# Editing a minibinder against TsaE

The target is TsaE from Bacteroidota, a protein involved in making the tRNA modification threonylcarbamoyladenosine.

Target sequence: MEKQIQYQSLEQLPEVAAQITEFGKSELVWLFEGQMGAGKTTLIKALCANWGVTNHVQSPTFSIVNEYITETKETLYHFDFYRLKNEVEAMDMGVEEYFDSGNYCFVEWPSKIENLWPLNYLSIEISVQTDGSRLIILKKN

The binder is a 73-residue minibinder that starts as: SEKEATIAKYQRFIRVYKALVVLKREILRWLAEGGGMDDEERARSRADTERRLAYAKRRIPIHKARLRAALAQ

Folding the sequences together gives this model.
């Protein structure tokens, strides 16, 4: 199942975040794909705001994982595998336990751990269009 | 085949998690023998290592069950 969303400016992100949430809320693990600078972290901040997260949201590039609390008091895990050396490091830090935890997981640079992806996930691919707008492709697996 | 790839994946996961268990136990032994810089760092390292040991120990039976299921299909 696939959905496409396009946006031109950051002012549209609250509505974009609401649409993504409605489409993907049935999936716990959300895989954010896109080139450096495509807007993955910006989109994650908008999603977290939509979910009432009050924590400071930033990519956990060095710590690998951050934990946030939503307005409904649910835990949200945010991963950034950009600096991951190999999949064994992800196994060691317990990524599969996080994916099986029953909590939402937002994952940046998921290709670094492709062999560890769960069977069910939301794929979120962000690309920059020639006019500078963003195209988001959403797929449930 | 897809079945063969799945079996190989779970076999690899089991081997890796077993190796992590061995490593974490060695680290805990080293810490118990006075390793590390000071008492606070030693305690932090022990807590982290125990947590990661628990992760690995829980994953082994899960992947063994998945391997058995894949072999039976």
């Amino acid at each position: 199942m696939e959905k496409q969303i396009q946006y031109q400016s950051l002012e549209q992100l609250p509505e974009v975040a609401a649409q993504i949430t409605e489409f993907g809320k049935s999936e716990l693990v959300w895989l954010f794909e896109g080139q450096m600078g495509a807007g993955k972290t910006t989109l994650i901040k908008a999603l977290c705001a939509n979910w009432g997260v009050t924590n400071h949201v930033q990519s956990p590039t060095f710590s690998i994982v951050n934990e946030y609390i939503t307005e409904t008091k649910e835990t949200l895990y945010h991963f950034d595998f950009y600096r991951l050396k190999n999949e064994v490091e992800a196994m060691d830090m317990g990524v599969e336990e996080y994916f099986d935890s029953g909590n939402y997981c937002f994952v940046e640079w998921p290709s670094k751990i492709e062999n560890l992806w769960p069977l069910n996930y939301l794929s979120i691919e962000i690309s920059v269009q020639t006019d500078g707008s963003r195209l988001i492709i959403l797929k449930k697996n | 085949s897809e079945k063969e790839a799945t079996i190989a994946k779970y076999q690899r996961f089991i081997r890796v998690y077993k190796a992590l268990v061995v490593l974490k136990r060695e680290i805990l032994r080293w810490l118990a023998e006075g390793g590390g810089m000071d008492d606070e760092e030693r305690a932090r390292s022990r807590a982290d290592t125990e947590r990661r040991l628990a992760y690995a120990k829980r994953r082994i039976p899960i992947h063994k069950a998945r391997l058995r299921a894949a072999l039976a299909q």

The site on the target is mostly helical. It includes acidic E87, D92, E96, E97 and D100, hydrophobic V88, M91, M93 and L116, and also G94, Y98 and N115. The binder faces it with two helices.

Each mutant is made from, and compared with, the working design, meaning the best binder so far. All structures and binding effects here are computed estimates that only experiments could confirm.

## R59N

Binder R59, on helix 2, forms salt bridges with target E96, E97 and D100. What would you expect R59N to do to binding strength, if anything?

Result: It is predicted to weaken binding greatly, and no reliable pose emerges. Short, neutral asparagine probably cannot hold this acidic cluster. R59 stays.

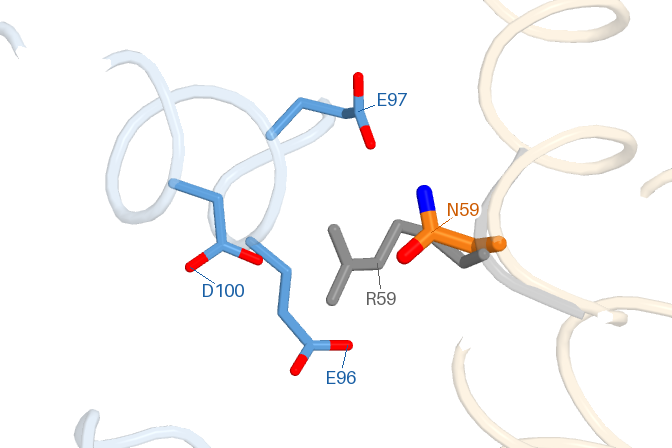
R59N overlaid on the earlier pose, with the old side chain gray, the new one orange, and target E96, E97 and D100 blue. The close-ups each come from a single predicted structure, whose polar contacts are dashed; the text goes by what most predictions agree on, which may be fewer bonds.

## L20A

Binder L20, on helix 1, rests against target D92. How would you characterise the impact of L20A on the bound state?

Result: The modelled bound state is strongly destabilised, and the binder's placement becomes uncertain. Alanine probably leaves a gap where leucine supplies packing. L20 stays.

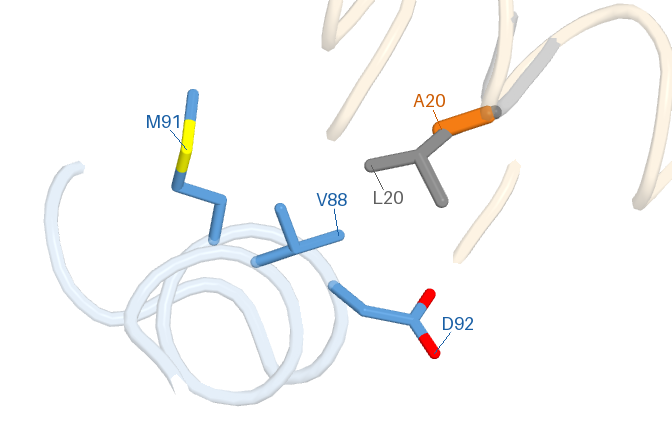
L20A overlaid on the earlier pose, with target V88, M91 and D92.

## F13Y

Binder F13, on helix 1, lies against target M91, N115 and L116. Would you expect F13Y to destabilise the complex?

Result: Yes, the predicted complex is much less stable, with no dependable pose. The rigid ring may hold its added hydroxyl where it fits poorly. The edit is dropped.

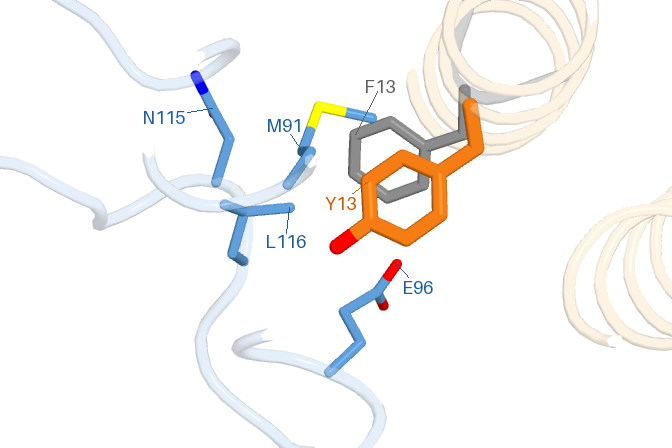
F13Y overlaid on the earlier pose, with target M91, E96, N115 and L116.

## R12Y

Binder R12, on helix 1, forms a salt bridge with target E87. What should R12Y do to binding strength?

Result: It is expected to weaken binding. Tyrosine only grazes target E87 and V88, while binder R52 and Y55 lose some packing. The edit seems to surrender a charge pair for little in return, and it is dropped.

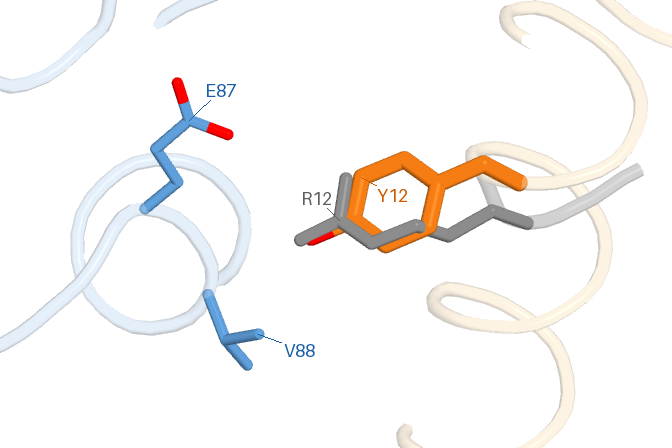
R12Y with target E87 and V88.

## K24Y/H63K

Binder K24, on helix 1, pairs with the charge of target D92, and binder H63, on helix 2, hydrogen-bonds to target E96. How does K24Y/H63K affect the bound state?

Result: The computed bound state is strongly destabilised and has no trustworthy pose. Losing either polar contact could be responsible, but the effects cannot be separated. Neither edit is kept.

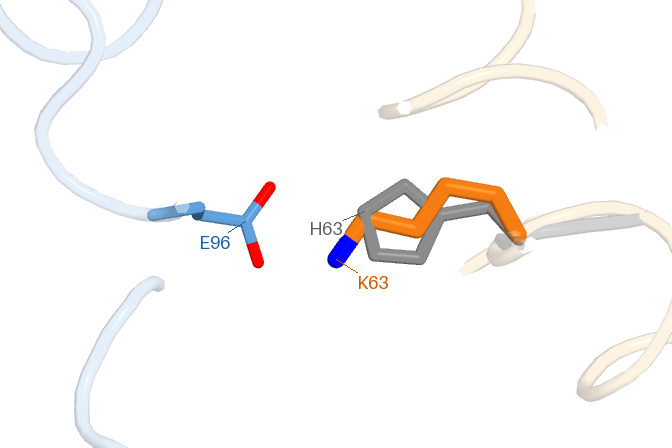
H63K overlaid on the earlier pose, with target E96.

## H63N

Here binder H63, with its hydrogen bond to target E96, changes alone. Would you expect H63N to destabilise the complex?

Result: Yes, a large loss of stability is predicted. Asparagine makes no lasting contact, binder R59 loses target E97, and binder Y55 loses target M93. Asparagine may be too short to replace histidine, letting helix 2 shift. H63 stays.

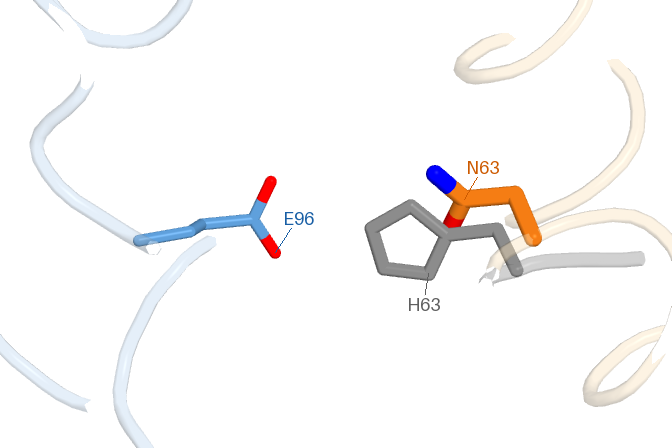
H63N with target E96.

## Y17W/R52H

Binder Y17, on helix 1, touches target M91 and hydrogen-bonds to E96. Binder R52, on helix 2, lies against target D92 and M93, forming a salt bridge with the former. What might Y17W/R52H do to binding?

Result: Predicted binding is far weaker, and the binder cannot be placed reliably. Tryptophan is bulkier and lacks the hydroxyl, while histidine is shorter and mostly neutral, so either could be the cause. Both are dropped.

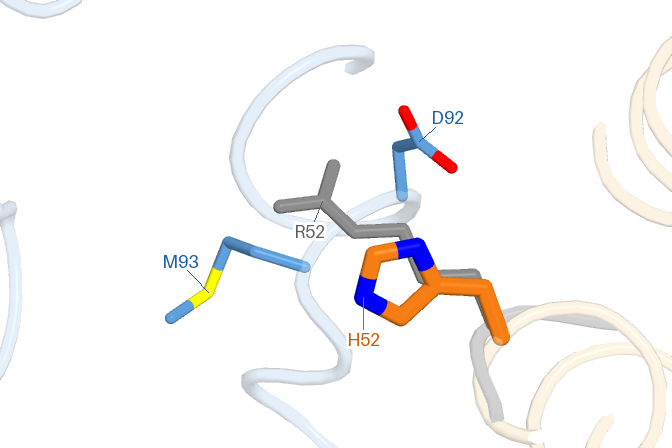
R52H overlaid on the earlier pose, with target D92 and M93.

## Y55R

Binder Y55, on helix 2, lies across target M93, G94 and E97. How would you describe the effect of Y55R on the bound state?

Result: The modelled bound state is stabilised. Arginine keeps that packing, adding a salt bridge to target E97 and a hydrogen bond to the backbone of target D92. These gains probably outweigh some packing lost by binder R52 and R59. Y55R joins the working design.

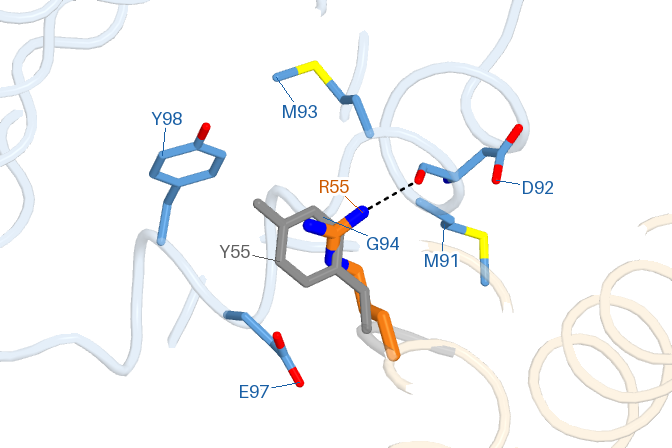
Y55R with target D92, M93, G94 and E97.

## R51M/R59G

Binder R51, on helix 2, has no persistent target contact, while R59 now forms salt bridges with target E96 and D100. Would R51M/R59G destabilise the complex?

Result: Yes, the complex is predicted to be less stable. Neither new residue engages the target steadily. The lost salt bridges and glycine's poor helix propensity are plausible causes, though neither edit is tested alone. Both are dropped.

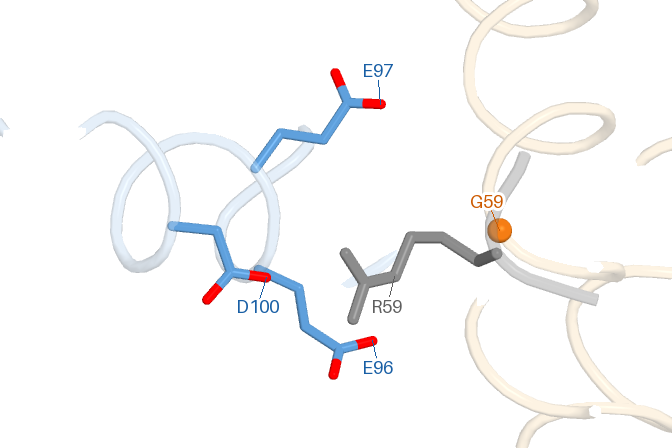
R59G with target E96, E97 and D100.

## R12K

In the current working design, binder R12 makes no consistent target contact. What, if anything, should R12K do to binding strength?

Result: Predicted binding stays about the same. Lysine also finds no regular partner, so exchanging one positive side chain for another probably matters little. The working design keeps R12.

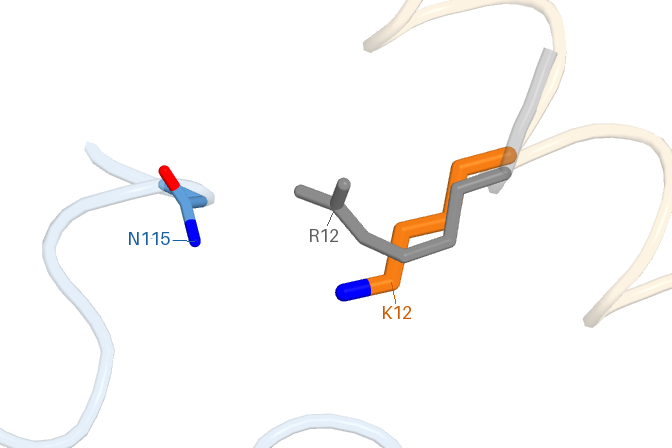
R12K with target N115.

## F13K/G34N

Binder F13 now touches target M91 and L116, while G34, in the binder's loop, has no lasting target contact. What is the impact of F13K/G34N on the bound state?

Result: The computed bound state is stabilised. K13 lies along target M91 and E96 and forms a salt bridge with the latter, although binder R55 loses some contacts. N34 stays unengaged. The new charge pair is a plausible explanation, but a loop effect cannot be excluded. Both edits join the working design.

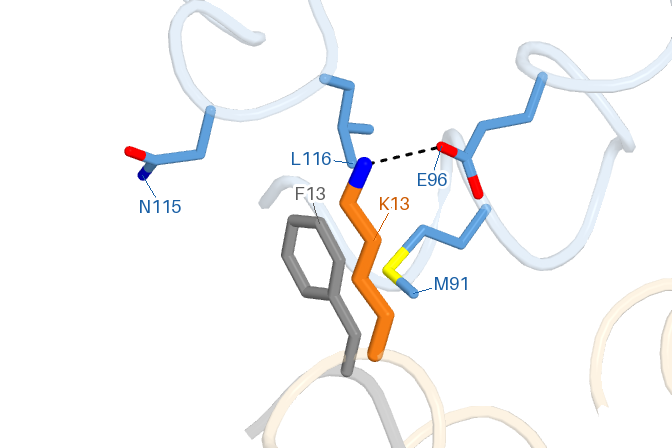
F13K with target M91, E96, N115 and L116.

## K13Q

Binder K13 touches target M91 and pairs with the charge of target E96. Do you expect K13Q to destabilise the complex?

Result: Yes, the modelled complex is less stable. Glutamine still touches target M91 but offers E96 a hydrogen bond instead of a salt bridge. Binder K9 gains a backbone hydrogen bond to target W117, and binder R55 rearranges, apparently without making up for the lost charge. K13 stays.

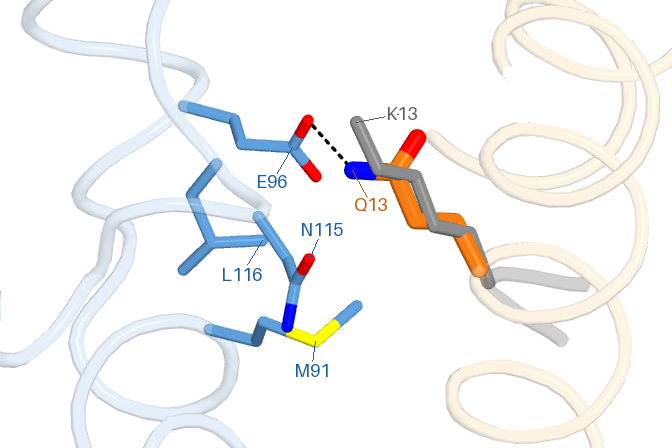
K13Q with target M91, E96, N115 and L116.

## R59K

Binder R59 leans on target E96 and forms salt bridges with it and D100. What would you expect R59K to do to binding?

Result: It is predicted to weaken binding. Lysine keeps the packing and the bridge to target D100, but loses the bridge to E96. Arginine's broad guanidinium group probably spans these carboxylates better than a single amine. R59 stays.

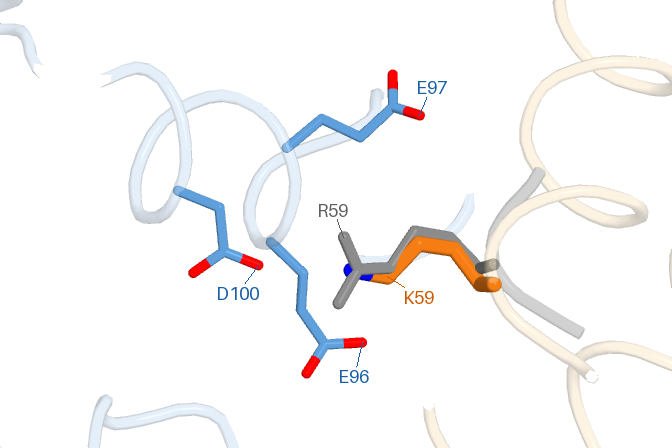
R59K with target E96, E97 and D100.

## Y17F

Binder Y17 sits against target M91 and hydrogen-bonds to target E96. How does Y17F bear on the bound state?

Result: The predicted bound state is destabilised. Phenylalanine preserves the packing but loses the hydrogen bond. The hydroxyl appears to be worth more than the contacts binder R55 gains with target D92, M93 and G94. Y17 stays.

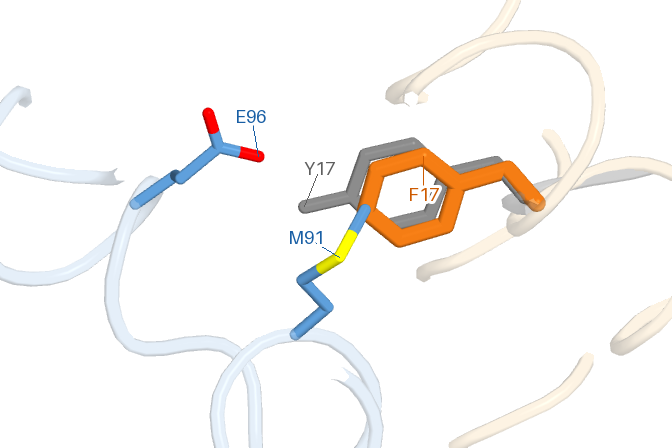
Y17F with target M91 and E96.

## K13D

Binder K13 combines contact with target M91 and a salt bridge to target E96. Would K13D destabilise the complex?

Result: Yes, computed stability falls sharply. Aspartate still touches target M91 but puts a negative charge beside E96, which gains a salt bridge from binder K9. Repulsion probably explains why aspartate fares worse than neutral glutamine. K13 stays.

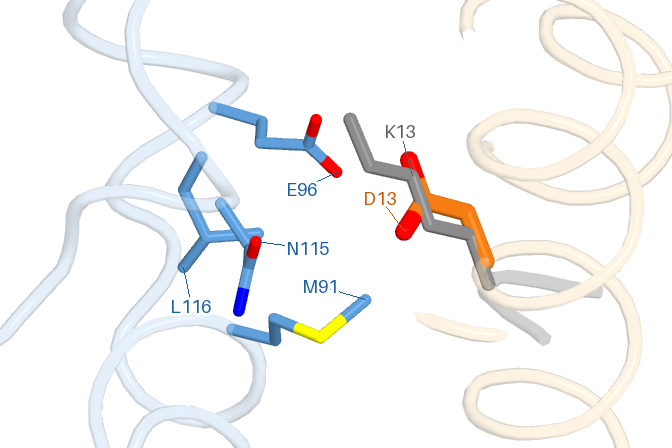
K13D with target M91, E96, N115 and L116.

## R12W

In this working design, binder R12 again forms a salt bridge with target E87. What do you expect R12W to do to binding strength?

Result: It is predicted to strengthen binding. Tryptophan gives up the salt bridge and settles against target E87 and M91. Its larger ring system may achieve packing that tyrosine misses, although R12Y is made in a different background. R12W joins the working design.

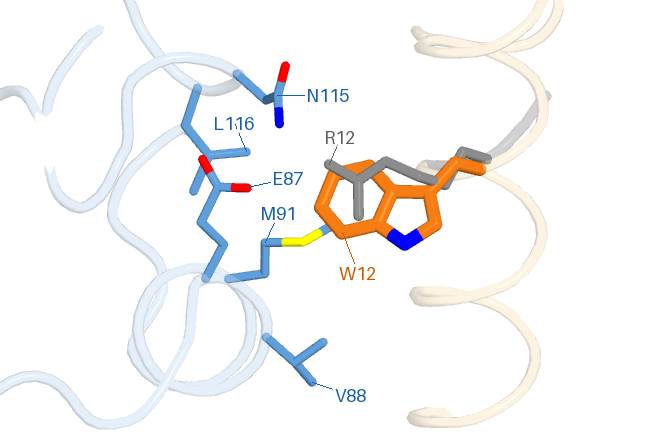
R12W with target E87, V88 and M91.

## The best design

The best design overall carries R12W/F13K/G34N/Y55R. It is predicted to bind far better than the starting design, and its interface is modelled with confidence.

Final sequence: SEKEATIAKYQWKIRVYKALVVLKREILRWLAENGGMDDEERARSRADTERRLARAKRRIPIHKARLRAALAQ

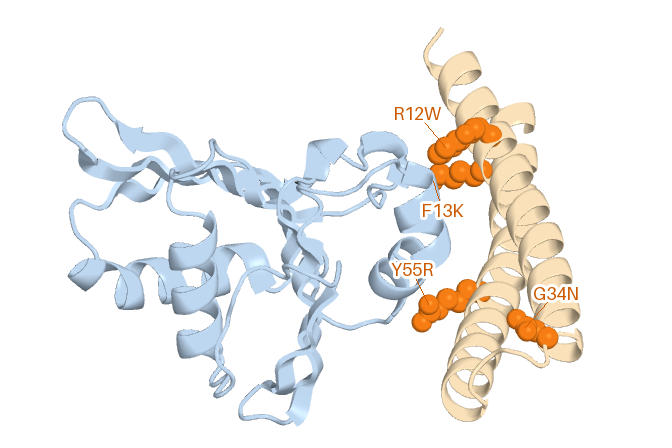
The whole final complex, with the target pale blue, the binder pale orange, and side chains that differ from the start as orange spheres.

## What this target wants from a binder

The predictions favor long, positive side chains facing the target's acids, together with close packing around target M91.

On binder helix 1, W12, K13, V16 and Y17 all touch that methionine. Tryptophan does best of the residues tried at position 12. Lysine at 13 and tyrosine at 17 combine packing with a salt bridge or hydrogen bond to target E96. Binder L20 and K24 meet target D92, and leucine's bulk appears important.

On binder helix 2, the predictions favor arginine at 55 and 59, facing the target stretch from M93 to D100, and histidine at 63 beside target E96. Binder R52 and R58 add salt bridges to target D92 and E97 respectively, though their individual contributions are untested.

The predictions argue against shortening binder residues 20, 59 or 63, removing the hydroxyl at 17, placing tyrosine at 12 or 13, and setting a negative charge beside target E96. Shape seems to matter alongside charge, since even lysine falls short of arginine at binder position 59.